Substitutions in a Minibinder Against a DUF4469 Domain-Containing Protein

The binder covered a surface built from a helix, an adjoining loop and several strands of a DUF4469 domain-containing protein from Bacteroidota. This surface mixes nonpolar side chains with lysines and an arginine. The starting design, a helical minibinder of 67 residues, lay against it mainly through its first two helices. All structures and binding effects described here were computed, and none was measured.

Target sequence: METMKKSSRAQFLEIVNAHLSLRDQAKKFDPAMVKVATGIKEGRLQLADAAYYSIKFAGNKANIDMFETQDAKETGITNVTQAKLQKDRLFLCNRIILLAAEIEGDLPGSDSELKRLIKQTNFDSIKKVGGLQNGVFSLIANKKIIIDERPMQEFATDGNTTINLGTYFLESPRFIRDDEEFEFNIELGDDAPDNALIKVVLAGTVTVPA

Starting design: SEENKRIYYLMMFLMAKQAFEDYDGDKEVINQYLDFFNEKELEKFLKAVKRNDLDLYDIMIEEKAKR

Computed backbone of the complex, before any changes:
């Protein structure tokens, strides 16, 4: 006996009702974040300054993902493993710092040589690396687009005694939850120079063990 | 400590504000946060909201009054 197929009208209504139900009844209260916040109330957690960073080789690329699932914490390269924060790290991000550099001399022939060069590199304004300002950046966290394709030129700022070079302040600070992948994506109009490096820092405060 | 509690309610305010904006002002966000707290906790939470965002506070008070 053939299984009765739903009419297109019935399937349409089912799809619409499921969508409306998910939107209206979706858990908008995040118990995982609340659990971490409760750790502050109970004295198991405390606040600390936080700066989550990653450095990537961008040579000949037009699309750069600054936090990747294969990333492993390595001082001088990144302090984020697998594109997510550790359990019990609730991070309130209020600013992003983005800087660039160019590898001097010959390009490295191996990943270990590239990392050695990165660890010794001084990073500077993106104004000094061609084409970066004309790109866009996006930040995705908690399954939401937090920043949707804003111009990289926002990072072409001068620093001062209070504000670091290359800083963009979020209009509203945003929580990034623990133990869930987040993304910082760069899209350029044309490939970056073959020797380009990019550094991003997400900065704010985070919960840590008391 | 009282400092820990103050930080906690400020974090809960910021999370509620973020969720309210993320869901385009859906008042179900408000109701979920109002439902989470007992009466004493809710008083402290609403105090934190009032101190930091009067518009959101007014919305929360309006939703609370419907209950």
């Amino acid at each position: 006996m053939e299984t009765m197929k739903k009419s297109s009208r019935a399937q349409f209504l089912e799809i619409v009702n499921a969508h409306l139900s998910l939107r209206d009844q979706a858990k908008k209260f995040d118990p995982a974040m609340v659990k971490v916040a409760t750790g502050i109330k109970e004295g198991r957690l405390q606040l600390a300054d936080a700066a989550y960073y990653s450095i990537k080789f961008a040579g000949n690329k037009a699309n750069i993902d600054m936090f990747e699932t294969q990333d492993a914490k390595e001082t001088g390269i990144t302090n984020v493993t697998q594109a997510k924060l550790q359990k019990d790290r609730l991070f309130l991000c209020n600013r992003i710092i983005l800087l660039a550099a160019e590898i001097e001399g010959d390009l490295p022939g191996s990943d270990s040589e590239l990392k050695r060069l990165i660890k010794q590199t001084n990073f500077d304004s993106i104004k000094k690396v061609g084409g970066l300002q004309n790109g866009v950046f996006s930040l995705i966290a908690n399954k939401k687009i937090i920043i949707d394709e804003r111009p990289m030129q926002e990072f072409a700022t001068d620093g001062n005694t209070t504000i670091n070079l290359g800083t963009y302040f979020l209009e509203s600070p945003r929580f990034i939850r623990d133990d869930e992948e987040f993304e910082f994506n760069i899209e350029l109009g044309d490939d970056a120079p073959d020797n380009a490096l990019i550094k991003v820092v997400l900065a704010g405060t985070v919960t840590v063990p008391a | 400590s009282e400092e820990n509690k103050r930080i906690y309610y400020l974090m809960m305010f910021l999370m509620a504000k973020q969720a309210f904006e993320d869901y385009d002002g859906d008042k179900e966000v408000i109701n979920q946060y109002l439902d989470f707290f007992n009466e004493k906790e809710l008083e402290k939470f609403l105090k934190a909201v009032k101190r930091n965002d009067l518009d959101l506070y007014d919305i929360m008070i309006e939703e609370k009054a419907k209950r």

Each trial altered the current lead, initially the starting design, and was compared with it. Substitutions always refer to the binder.

Trial 1. K5->L/Y33->G, in the first and second helices respectively, decreased predicted affinity. K5 had made no lasting contact, and the new leucine rested against target K41. Y33 had packed against the target loop residue F29, which glycine hardly reached. The binder also shifted, bringing its M12 and M15 onto F29 while its Y8 lost target T38. Glycine removes a ring and tends to destabilize helices, so it is a plausible culprit, but the two substitutions were not tested separately.

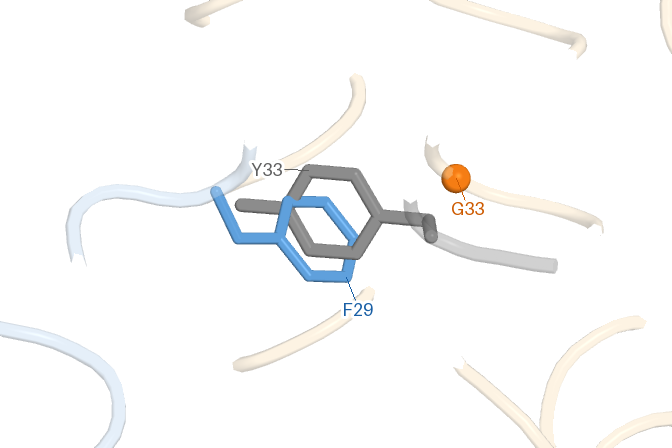
Y33->G beside target F29, with the old side chain in gray, the new one in orange and target residues in blue. Throughout, dashed lines are the polar contacts of just the one model drawn; a bond that most other predictions lack is treated as absent in the text.

Trial 2. D26->F, in the loop between the first two helices, was predicted to be strongly deleterious. The aspartate had lain against target K28 and formed a salt bridge with it. The variant could not be placed reliably on the target, so its contacts are unknown. Phenylalanine cannot pair with a charge, and losing that pairing probably contributed.

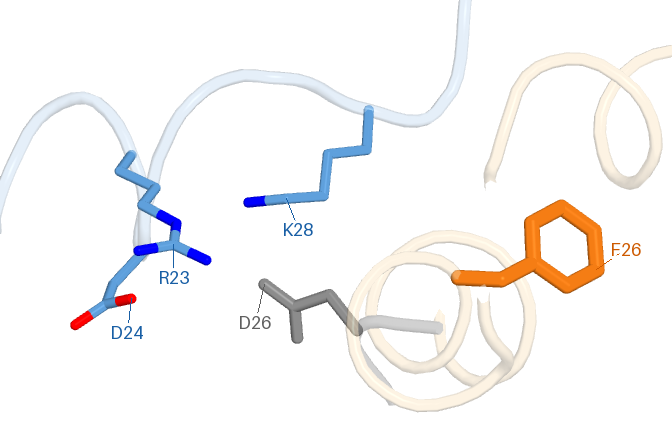
D26->F laid onto the earlier design's pose, near target R23, D24 and K28.

Trial 3. With Y8->E in the first helix, predicted affinity fell sharply. The tyrosine had covered A37, T38 and K41 on the target helix, and no dependable binding arrangement emerged without it. Although glutamate might in principle pair with K41, it apparently could not replace a broad ring lying across these side chains.

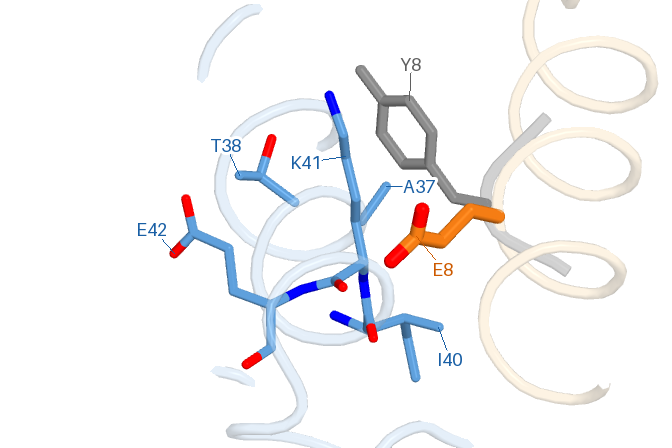
Y8->E laid onto the earlier design's pose, near target A37, T38 and K41.

Trial 4. The variant carrying D22->W, late in the first helix, was expected to be a weaker binder. The aspartate had formed a salt bridge with target R174. Tryptophan instead leaned on target K144 and I145, and binder D26 lost its packing against target K28. The added nonpolar contact seemingly did not repay these losses.

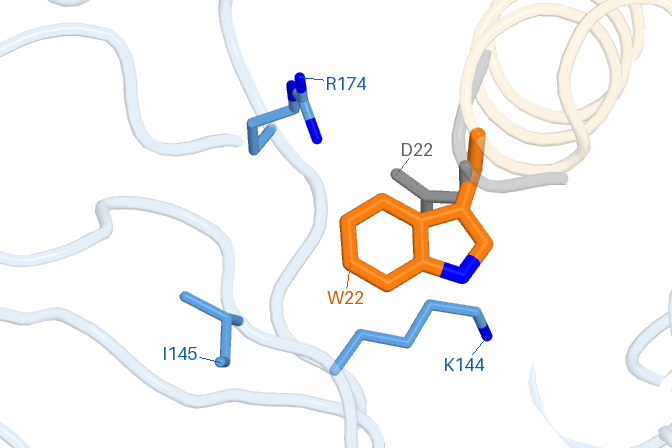
D22->W with target K144, I145 and R174.

Trial 5. Y8->H scored below the current lead. Histidine stayed against target K41 and formed a hydrogen bond with the backbone of target A37, but gave up the tyrosine's packing on A37 and T38. The penalty was milder than with glutamate, suggesting that a smaller ring can do part of the job.

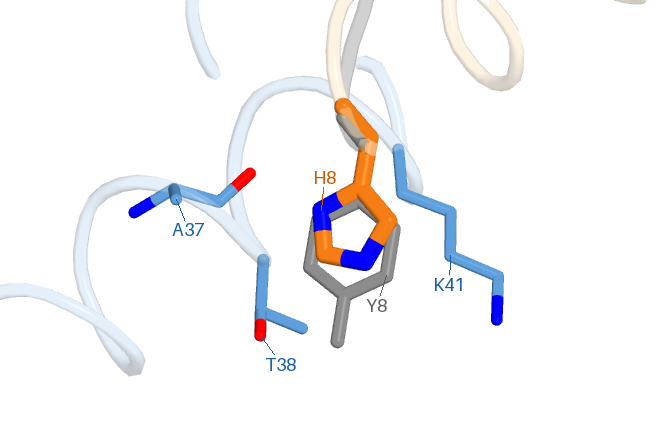
Y8->H with target A37, T38 and K41.

Trial 6. N4->V, near the start of the first helix, was predicted to be very harmful. Asparagine had rested against target K41, and the valine variant had no trustworthy placement. A branched, nonpolar side chain may suit this position beside a lysine poorly, but the modest original contact does not explain so large an effect.

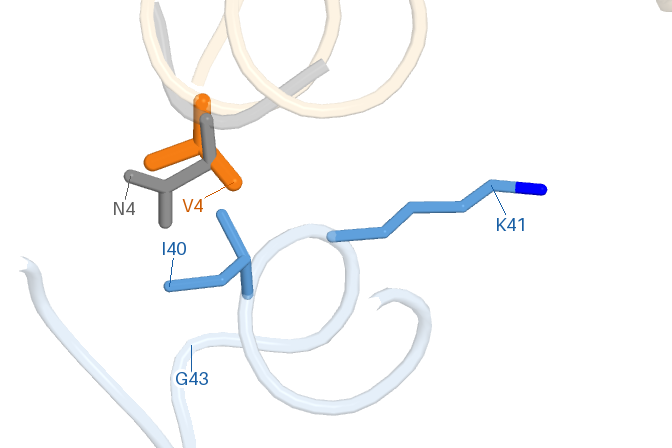
N4->V laid onto the earlier design's pose, near target I40, K41 and G43.

Trial 7. Predicted affinity decreased with Q18->R in the first helix. Glutamine had packed against target R174 and F175, hydrogen bonding to R174 and to the F175 backbone. Arginine lost these interactions and put a positive charge close to R174, which probably caused repulsion. Binder D22 gained a salt bridge with target K144, but binder M11 lost contact with F175.

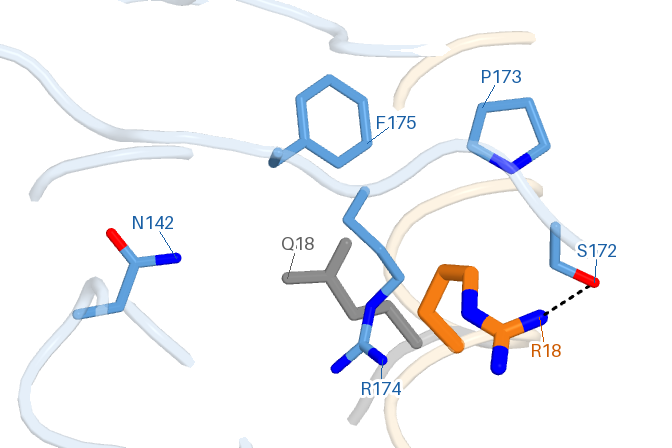
Q18->R with target P173, R174 and F175.

Trial 8. Y8->D scored far below the current lead. As with glutamate, the model found no convincing way to seat the binder. Aspartate is shorter still, and presumably left uncovered the stretch of target A37, T38 and K41 that tyrosine had spanned.

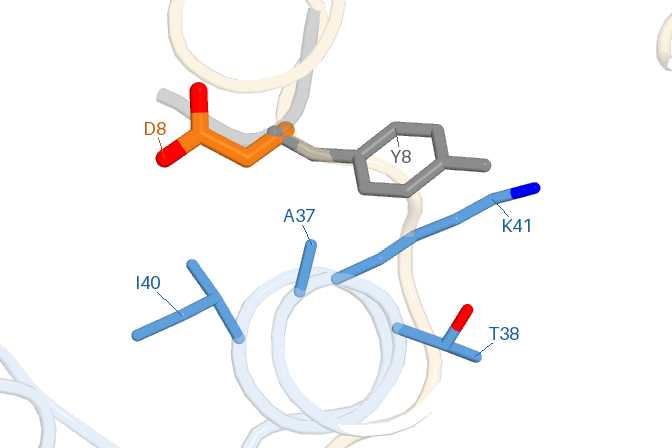
Y8->D laid onto the earlier design's pose, near target A37, T38 and K41.

Trial 9. Y8->T/E28->R was expected to give a much weaker binder. Its position on the target was uncertain. Threonine removed the ring from position 8 again, while arginine reversed the charge of a second-helix residue that had touched target K28. Either change could have been costly, and their shares cannot be separated.

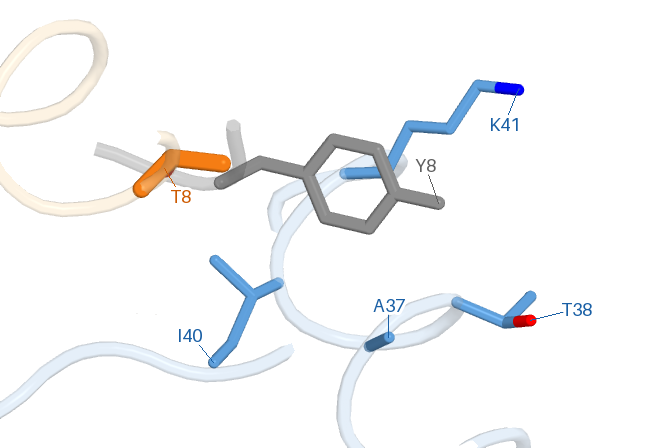
Y8->T with target A37, T38, I40 and K41.

Trial 10. D22->G/E41->R, in the first and third helices respectively, was predicted to be deleterious. Binder D22 had formed a salt bridge with target R174, and binder E41 with target K41. Neither replacement can make such a pair, although the variant's placement was too doubtful to reveal new contacts. The result is consistent with a preference for acids opposite these basic residues, without showing which mattered more.

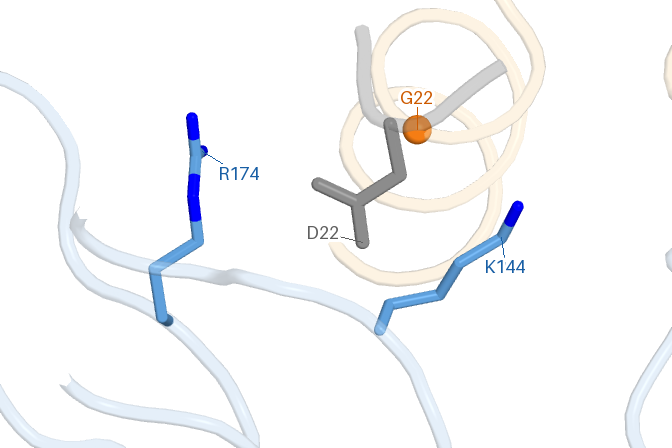
D22->G with target K144 and R174.

Trial 11. M11->Y/Q18->N, both in the first helix, increased predicted affinity. Methionine had touched target A37, I40, L90 and F175. Tyrosine gave up A37, kept the others, reached target L47 and L92, and hydrogen bonded to target T205. Asparagine still lay against target R174 and bonded to the backbone of both P173 and F175, though the glutamine's hydrogen bond to R174 and packing on F175 were gone. Nearby, binder L14 met target L92 and binder E21 formed a salt bridge with R174. Fuller coverage of the nonpolar patch and a close polar fit to the backbone may both have helped. The pair was carried forward in the new lead.

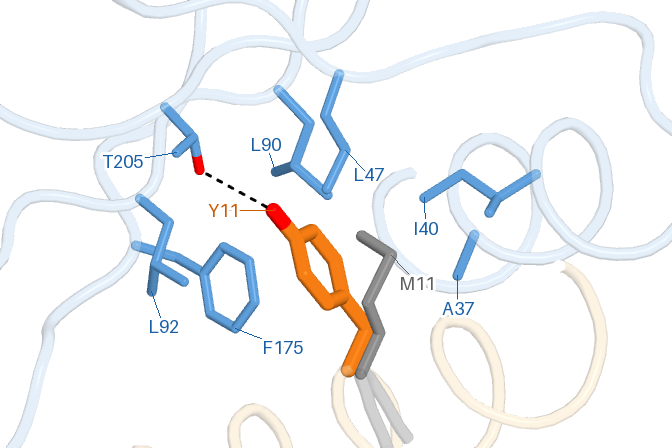
M11->Y with target I40, L47, L90, L92, F175 and T205.

Trial 12. M15->D, in the middle of the first helix, greatly decreased predicted affinity. Methionine had sat among target M33, V34 and F175, and the variant yielded no reliable complex. Burying a carboxylate among these nonpolar groups would strip away its water without supplying a partner, a likely reason for the loss.

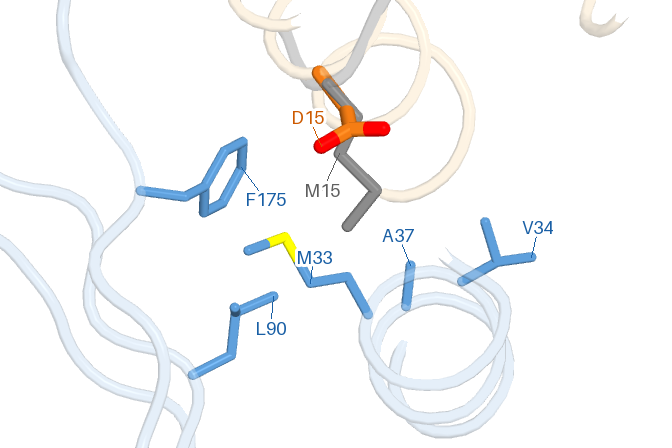
M15->D laid onto the earlier design's pose, near target M33, V34 and F175.

Trial 13. M15->I was predicted to be highly beneficial. Isoleucine kept target M33 and F175 but no longer touched V34. Binder M12 gained target A37, N18 gained a hydrogen bond to target R174, and Q32 packed on target K28, while Y11 lost target L90 and Y23 lost target K144. A compact, less flexible hydrophobic side chain may have let the helix settle better, though these exchanges do not fully explain the size of the gain. This variant became the current lead.

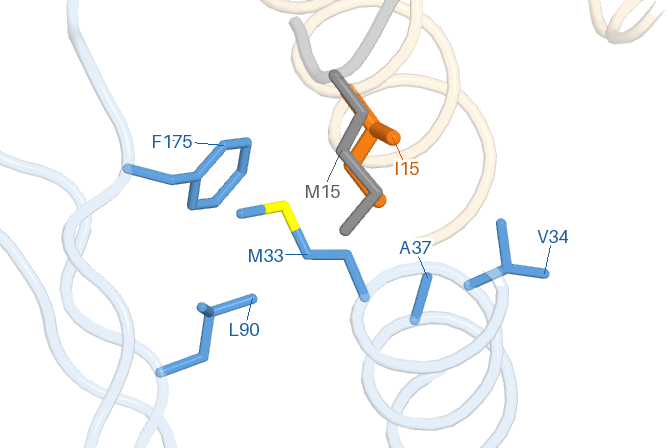
M15->I with target M33, V34 and F175.

Trial 14. Y33->F, in the second helix, scored above the current lead. In that lead, tyrosine had packed on target F29 and hydrogen bonded to the backbone of target D30. Phenylalanine kept the packing without the bond. Binder I15 now reached target V34 and binder A19 reached F29, while binder Q32 lost its bond to the F29 backbone and binder F36 lost contact with F29. The ring thus appeared to be the useful part, and removing the hydroxyl may have eased the packing around it. The substitution was retained.

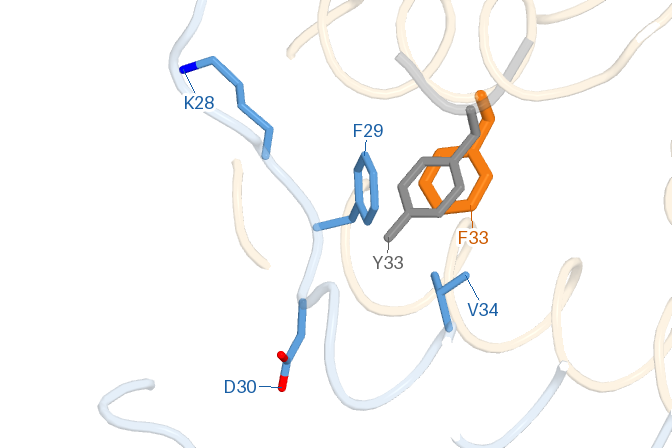
Y33->F with target K28, F29, D30 and V34.

Trial 15. I15->D was predicted to be severely harmful. Isoleucine had packed against target M33, V34 and F175, and with aspartate the binder again lacked a credible placement. The agreement with trial 12, in a different background, supports the inference that this site tolerates a buried acid poorly.

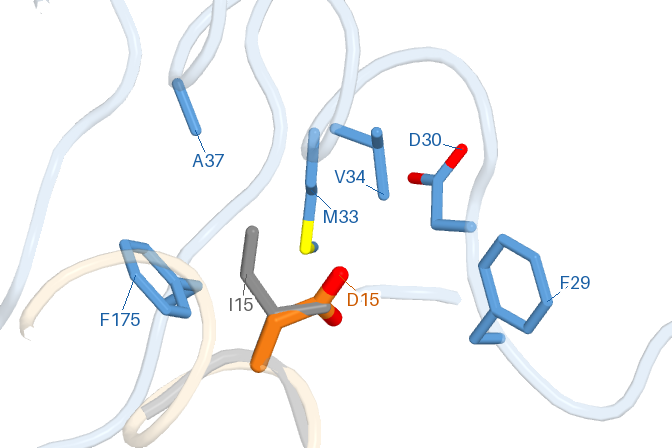
I15->D laid onto the earlier design's pose, near target M33, V34 and F175.

The best design was the lead from trial 14, carrying M11->Y/M15->I/Q18->N/Y33->F. It was expected to be a much stronger binder than the starting design, and its interface was modelled with confidence.

Final design: SEENKRIYYLYMFLIAKNAFEDYDGDKEVINQFLDFFNEKELEKFLKAVKRNDLDLYDIMIEEKAKR

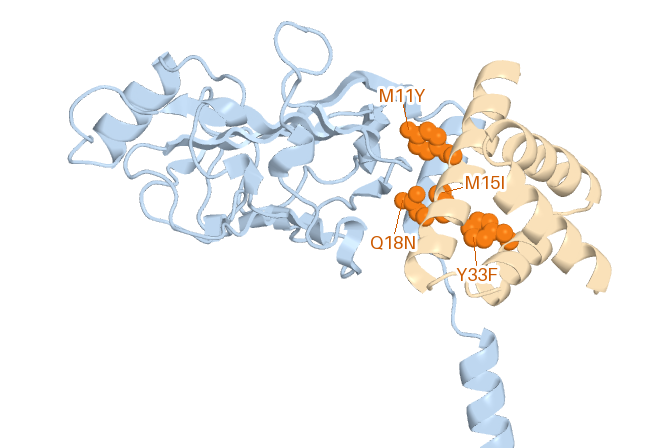
The whole final complex, with the target in pale blue, the binder in pale orange and side chains that differ from the start as orange spheres.

The predictions favor a binder with a hydrophobic center along its first helix. Position 8 did best with tyrosine across target A37, T38 and K41, and position 15 with isoleucine against target M33, V34 and F175. Tyrosine at 11, covering target I40, L47, L92 and F175, was favored jointly with asparagine at 18, which bonded to target R174 and the neighboring backbone. On the second helix, position 33 preferred phenylalanine against target F29.

Around this center, the predictions favor keeping aspartates at 22 and 26 to pair with target R174 and K28, and asparagine at 4 beside target K41. They argue against acids at 8 or 15, a smaller side chain at 8, arginine at 18, valine at 4, and aromatic rings in place of either aspartate. Glycine at 22 or 33 and arginine at 28 or 41 also looked unfavorable, but were tested only in pairs.